Interviewer: The target is a leucine-rich repeat protein, and this face of it sets greasy side chains right beside acidic ones. How can a small helical binder cover the first without leaving the second unpaired? Here are the sequences we start from.
Target: MIPTDLYRYSPEQRQALADDPTTSPALLRQLAGDSLTWIKVSVASNPSTPEDVLCDLAHTGDTLLRLMIAENPSTPSDLLDELSLTDDPDILFALLTHPHTSDSLARSLGKRLHHIEQARG
Starting binder: EEEEEEEEEEAARRADPLLYLVFRIFRRAFRLLMEDFRRENADDDDGVLSPEEREELRELVQGFIAERNAVFRAVRDLV

A model of the two together, with the target as the first chain:
């Protein structure tokens, strides 16, 4: 069954729902498909967004969404590991400071960031 | 009323690309901030951070994120 009536909400109302940590997982899943990037950014940042929705957003390849997910404190360590397969320094710094990043991953990220900066000069 | 709702949706759609512009500006600012952090902490040896350096970085990054997000919200409200 298609959840009803998100199209009746204004962009402001959909944004407020996407920002609200009490919004149901089912509704957050719908909001993740919104055409407006601002709403998807809020879904990616929401501590209540289901893991599979975060994965779907990360798999779009959008750098802004991937960064928001790397910054989301609720992002599980398996997804953090996947996000770490990039050379984007902004994402790597977000991962390095993430509460679920293991000490082992943090050491690896620090070395990779150092190497990336030397290559860029 | 119906016309007003369509105008709101159209305005939001027109403003949506501004988020990427603001994002790009903040990415440049962030990289400058991280260059300064690395320069102050760069006397090693693979770039491995002590727990204290990692906590300092976390506070710096979290403060930057909060300010960037406040600007995102302000840009959103301009439409």

Designer: Two binder helices, joined by a loop, lie across that face. A variant becomes the parent only if it is predicted to beat the current one. Structures and outcomes alike come from a prediction model, and no experiment has checked them.

Interviewer: Take four mutations together: E to Y at position 9, Y to L at 20, R to G at 27, all in helix 1, and L to T at 57 in helix 2. E9 pairs with the target's R14, Y20 hydrogen-bonds to T37 and D62, R27 forms salt bridges with D88 and D90, and L57 packs against F93, L96 and T97. Is this a downgrade from the parent?

Designer: Yes, a large one by prediction. The binder shifts on the target. Y9 finds no steady partner, L20 keeps only L64, and G27 and T57 make just glancing contact. Losing charge and bulk together is a likely cause, though the shares can't be separated.

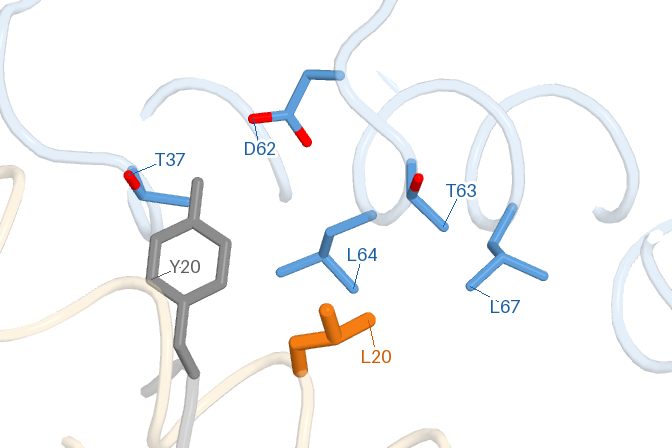
Y to L at position 20, with the target's T37, D62, T63, L64 and L67; the old side chain is gray, the new one orange and the target blue. Throughout, dashed lines are the polar contacts of just the one model drawn; only those that persist from model to model count as bonds in the text.

Interviewer: Next, F to L at position 23 in helix 1 and R to Q at 54 in helix 2. F23 packs on T63, L64 and L67, while R54 hydrogen-bonds to the backbone of L96 and pairs with D103. Does this confer improved recognition?

Designer: No, predicted recognition worsens greatly. The model can't place this variant with confidence, so there are no new contacts to read. Glutamine has no charge to offer D103, which may be part of it.

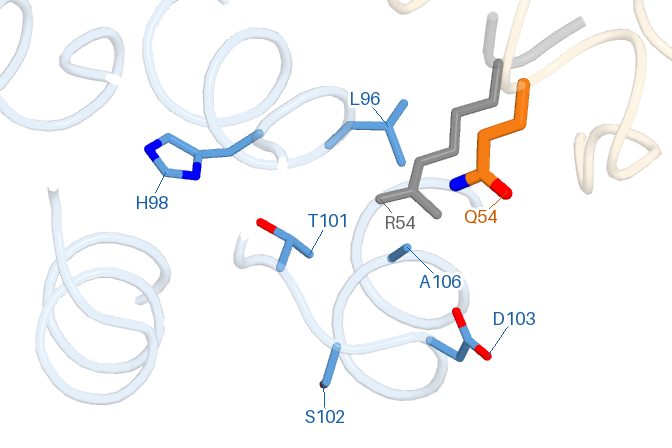
R to Q at position 54, near the target's L96, H98, T101, S102, D103 and A106.

Interviewer: Now A to R at position 11 in helix 1, where alanine has no steady contact, and D to G at 46 in the loop, where aspartate only grazes G110, K111 and H114. Does the variant outperform the parent?

Designer: Yes, it is predicted to bind better, and it becomes the parent. The contacts don't explain why: R11 still touches nothing steadily and G46 grazes the same three residues. Elsewhere, D16 gains packing on W38 and L19 loses V41.

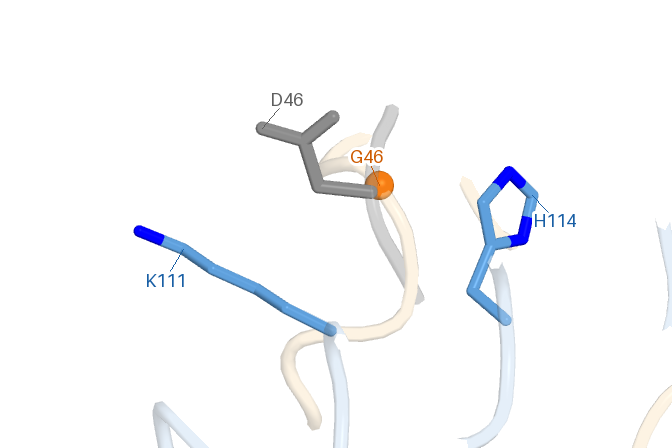
D to G at position 46 in the loop, beside the target's K111 and H114.

Interviewer: On that parent, E to A at position 8 in helix 1 and F to Y at 72 in helix 2. E8 packs on P11 but sits near E12, a like charge; F72 packs on W38. Can this variant out-bind the parent?

Designer: No, it falls short in the prediction. A8 only brushes P11, and Y72 still packs on W38. F23 also loses T63. These changes are too small to say which mutation costs more.

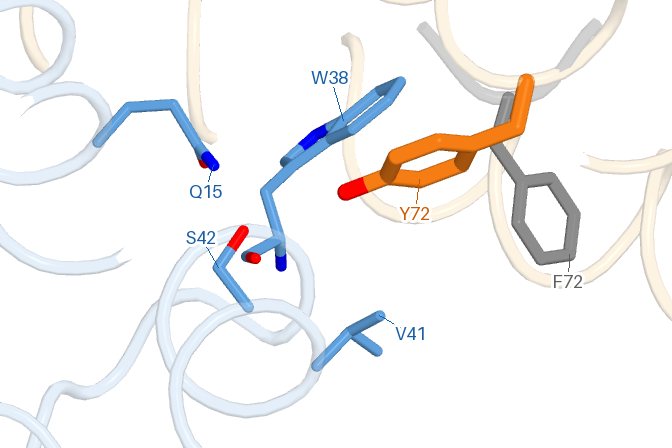
F to Y at position 72, with the target's Q15, W38, V41 and S42.

Interviewer: The same F to Y at position 72, now with M to N at 34 in helix 1, where methionine packs on F93. Tighter, looser or same?

Designer: Looser, by prediction. Y72 keeps W38 and even gains a hydrogen bond to Q15, and N34 still packs on F93. D16, though, loses its packing on L36 and T37. The direct contacts don't account for the result, so an added hydrogen bond is no guarantee of a gain.

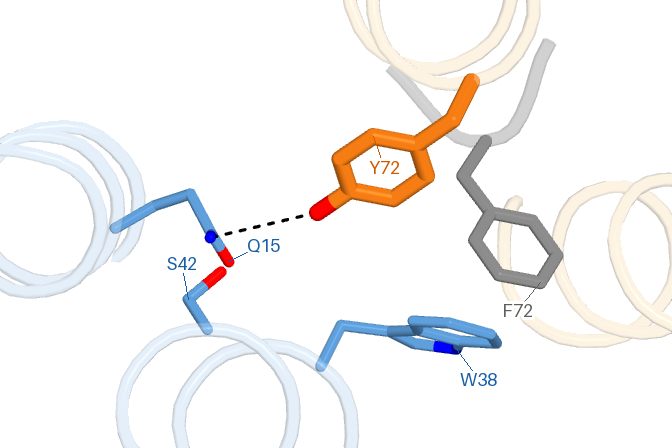
F to Y at position 72 in the variant that also carries N34, with the target's Q15, W38 and S42.

Interviewer: Then F to K at position 30 in helix 1, and R to I at 54. F30 packs on D90 and F93. R54 now hydrogen-bonds to the backbone of L96 and T101, pairs with D103 and packs on A106. A downgrade?

Designer: Yes, a downgrade in the prediction. K30 gains a salt bridge with E71, but I54 barely touches L96 and A106. An uncharged side chain can't replace the arginine's pairing with D103, a plausible part of the loss.

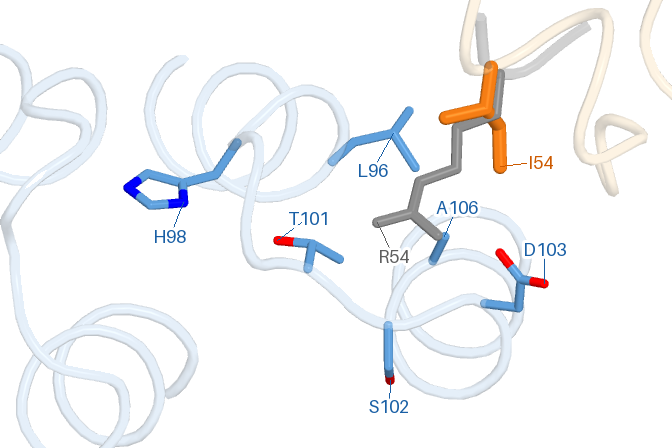
R to I at position 54, among the target's L96, H98, T101, S102, D103 and A106.

Interviewer: Four in helix 1: E to A at position 8, D to E at 16, F to D at 23 and M to N at 34. E8 packs on P11 near E12, and D16 packs on L36, T37 and W38 while hydrogen-bonding to T37 and to the backbone of T37 and W38. F23 covers T63, L64 and L67; M34 packs on F93. Does recognition improve?

Designer: Yes, predicted recognition improves, and this is the new parent. E16 keeps the packing and both bonds at T37 but drops the one to W38's backbone. D23 retains only L64, while A8 and N34 hold their old contacts. R27 gains L67. The contacts don't show which of the four helps.

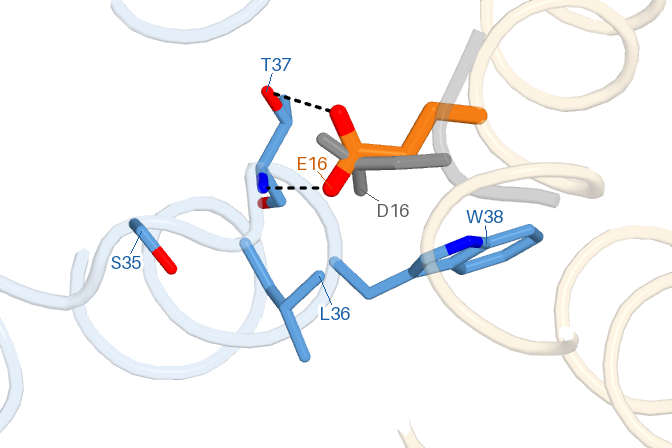
D to E at position 16, with the target's S35, L36, T37 and W38.

Interviewer: From there, R to L at position 13 and E to N at 16 in helix 1, V to S at 48 in the loop and L to V at 57 in helix 2. R13 barely meets L36, E16 has the contacts you just gave, V48 packs on R107 and K111, and L57 on T97. Does it outperform?

Designer: No, it underperforms by a wide predicted margin, with no confident placement to examine. N16 lacks glutamate's charge, and S48 and V57 are smaller than what they replace. Any of these could contribute.

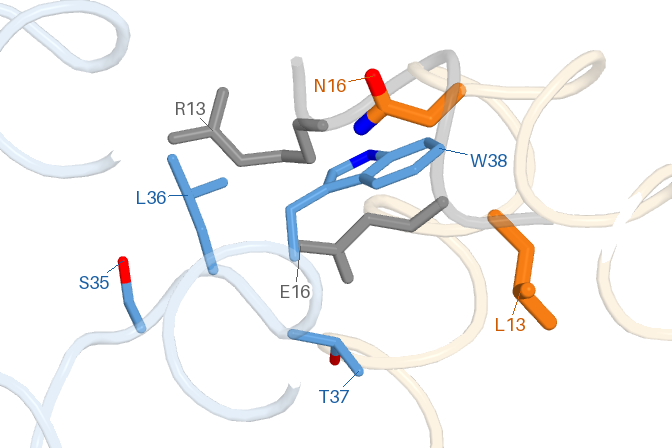
E to N at position 16 and R to L at 13, laid onto the earlier design's pose beside the target's S35, L36, T37 and W38.

Interviewer: N to W at position 34 and R to Y at 68 in helix 2. N34 packs on F93; R68 packs on M68 and pairs with E71. Can it out-bind the parent?

Designer: No, it falls far short in the prediction. W34 does reach F93, L96 and L113, and Y68 keeps M68. But the salt bridge with E71 goes, as does R38's with E117. Extra greasy contact may not repay the lost charge pairs.

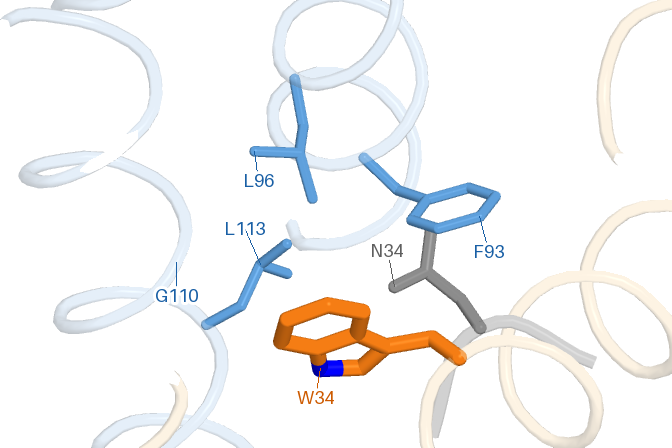
N to W at position 34, with the target's F93, L96, G110 and L113.

Interviewer: R to E at position 38, near the end of helix 1, and L to A at 57. R38 packs on L113 and pairs with E117; L57 packs on T97. Your verdict?

Designer: Looser, the model predicts. E38 now sits against E117, and A57 touches F93 instead of T97. Two negative charges side by side probably hurt, though the smaller side chain at 57 may matter too.

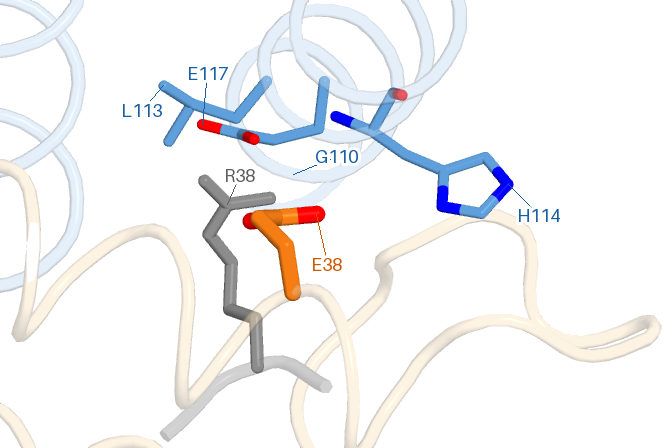
R to E at position 38, the old binder laid onto the new pose, with the target's G110, L113, H114 and E117.

Interviewer: E to Q at position 16, D to K at 23, N to V at 34 and R to K at 76 in helix 2. E16 holds L36, T37 and W38, D23 packs on L64, N34 on F93, and R76 on Q15 and W38. Is that a downgrade?

Designer: Yes, and a large one in the prediction. Q16 loses W38 and one of its bonds to T37. K23 gains T63, L67 and salt bridges with D88 and D90, while R31 loses its own with D90. V34 keeps F93, and K76 adds a hydrogen bond to S42. Perhaps K23 partly duplicates pairing the parent already has.

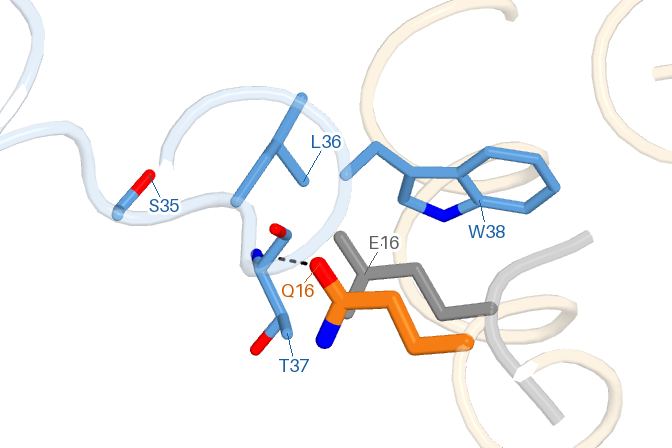
E to Q at position 16, with the target's S35, L36, T37 and W38.

Interviewer: Leucine at positions 9, 38 and 54, replacing E, R and R, plus R to M at 31 in helix 1. E9 packs on P11 and pairs with R14; R31 packs on F93 and pairs with D90; R38 and R54 pair with E117 and D103. Does recognition improve?

Designer: No, it is predicted to worsen greatly. L9 packs on P11 and L36, L38 on F93 and L113, and L54 on L96, while M31 merely brushes R120. All four salt bridges vanish, a likely cost that the greasy contacts don't cover.

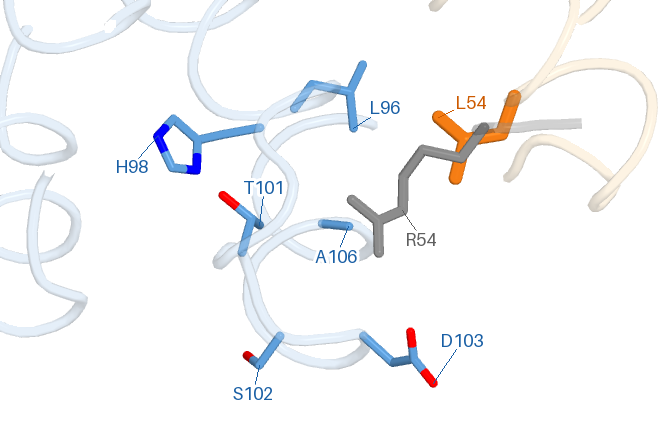
R to L at position 54, near the target's L96, H98, T101, S102, D103 and A106.

Interviewer: E to I at position 16, G to N at 46, V to I at 61 in helix 2, and R to E at 76. E16 has its contacts around T37, G46 and V61 make only light ones, V61's being with T97, and R76 packs on Q15 and W38. Does this outperform the parent?

Designer: No, predicted binding is much weaker, and again no pose is trustworthy. I16 can't hydrogen-bond through its side chain as glutamate does, one plausible loss among four mutations.

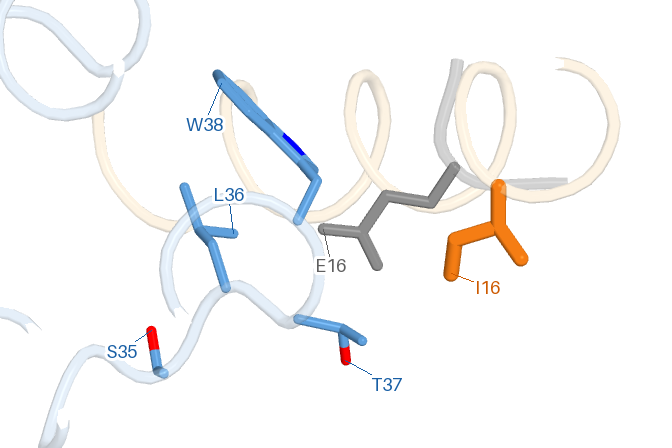
E to I at position 16, with the target's S35, L36, T37 and W38.

Interviewer: E to D at position 16, with N to M at 34. E16 packs on L36, T37 and W38 and bonds to T37; N34 packs on F93. Can it out-bind the parent?

Designer: No, it falls short in the prediction. D16 keeps those contacts and adds hydrogen bonds to W38, and M34 stays on F93. Elsewhere, E35 loses E117 and R38 loses L113. The contacts at the mutated positions don't explain the drop.

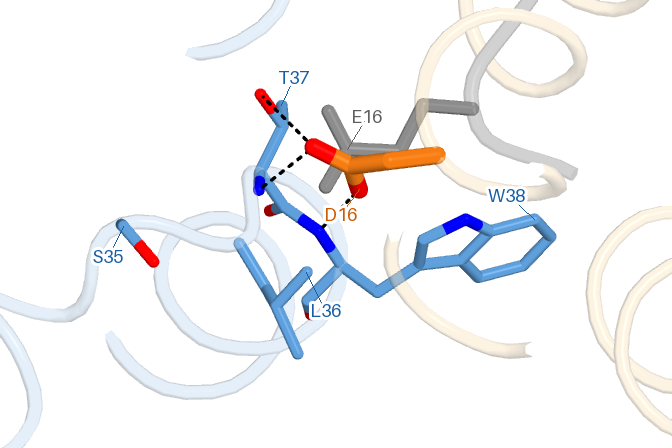
E to D at position 16, with the target's S35, L36, T37 and W38.

Interviewer: E to R at position 9, E to K at 16, D to F at 23 and R to Q at 68. E9 pairs with R14, E16 bonds to T37, D23 packs on L64, and R68 pairs with E71. Tighter, looser or same?

Designer: Much looser, by prediction, with no reliable pose. R9 would bring a positive charge toward R14, a likely penalty, but the other three may share the blame.

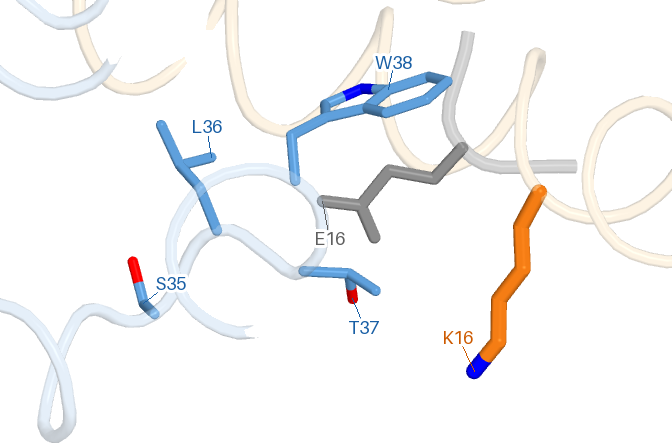
E to K at position 16, with the target's S35, L36, T37 and W38.

Interviewer: E to Y at position 35 in helix 1 and R to E at 58 in helix 2. E35 packs on E117 despite the like charge; R58 packs on T97 and hydrogen-bonds to its backbone. A downgrade?

Designer: Yes, a predicted downgrade. Y35 hardly touches E117, and E58 keeps the packing but loses the hydrogen bond. Putting a negative charge on this acid-rich face may be part of the cost.

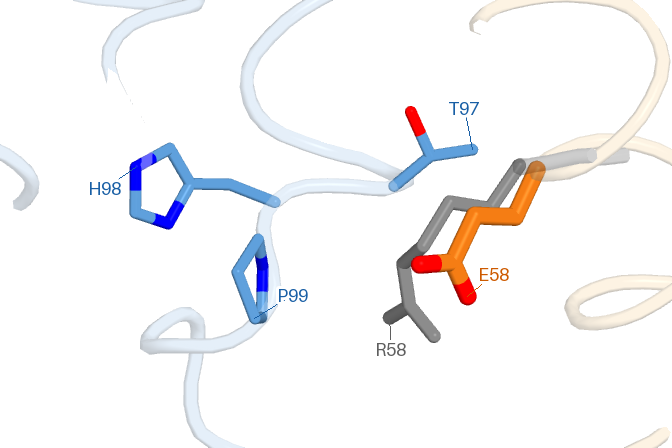
R to E at position 58, beside the target's T97, H98 and P99.

Interviewer: E to F at position 35 and V to R at 61. E35 is still beside E117, and V61 barely meets T97. Does recognition improve?

Designer: Yes, it is predicted to improve, so this replaces the parent. R61 pairs with E71 and packs on F93, A94 and T97, while F35 has no steady contact. R58 trades its bond to T97's backbone for packing on P99. The new opposite-charge pair is a likely help, though F35 could contribute.

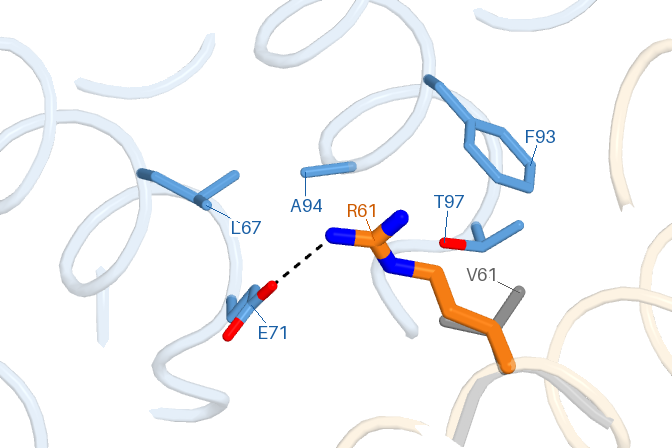
V to R at position 61, with the target's L67, E71, F93, A94 and T97.

Interviewer: Where does that leave the design?

Designer: That variant is the overall best, and it is predicted to bind far better than the start.
Final binder: EEEEEEEAEERARRAEPLLYLVDRIFRRAFRLLNFDFRRENADDDGGVLSPEEREELRELRQGFIAERNAVFRAVRDLV

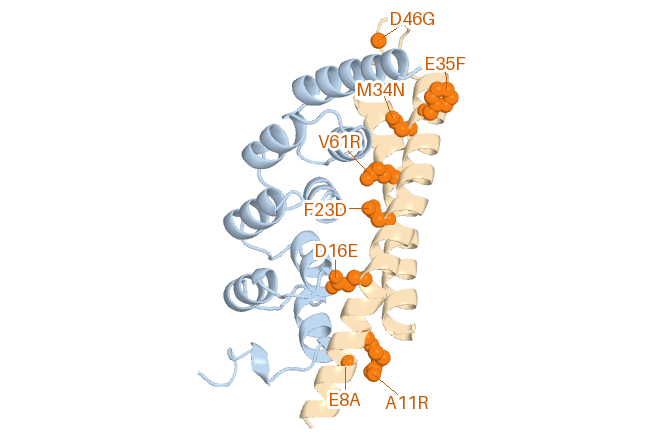
The whole final complex, target pale blue and binder pale orange, with the side chains that differ from the start as orange spheres.

Interviewer: So what does this target want from a binder?

Designer: The predictions favor arginines facing its acids: R27 and R31 toward D88 and D90, R54 toward D103, and R61 and R68 toward E71. Every replacement tried at 54 or 68 comes in a weaker variant. At 9, glutamate suits R14; tyrosine, leucine and arginine all accompany large losses.

Position 16 favors glutamate, beside L36, T37 and W38. Asparagine, glutamine, isoleucine and lysine appear in much weaker variants, aspartate in a less damaging one. Leucine at 57 supplies grease for F93 and T97, and threonine, valine and alanine there all coincide with losses. F72 and R76 are also best left alone on this evidence.

Some positions stay open. Asparagine at 34 appears in both a weaker and a stronger variant, and aspartate at 23 arrives in a stronger one without a contact that explains it. Avoid trading charge pairs for greasy surface, or setting like charges together. Since mutations always come in groups here, treat each lesson as a lead to test singly.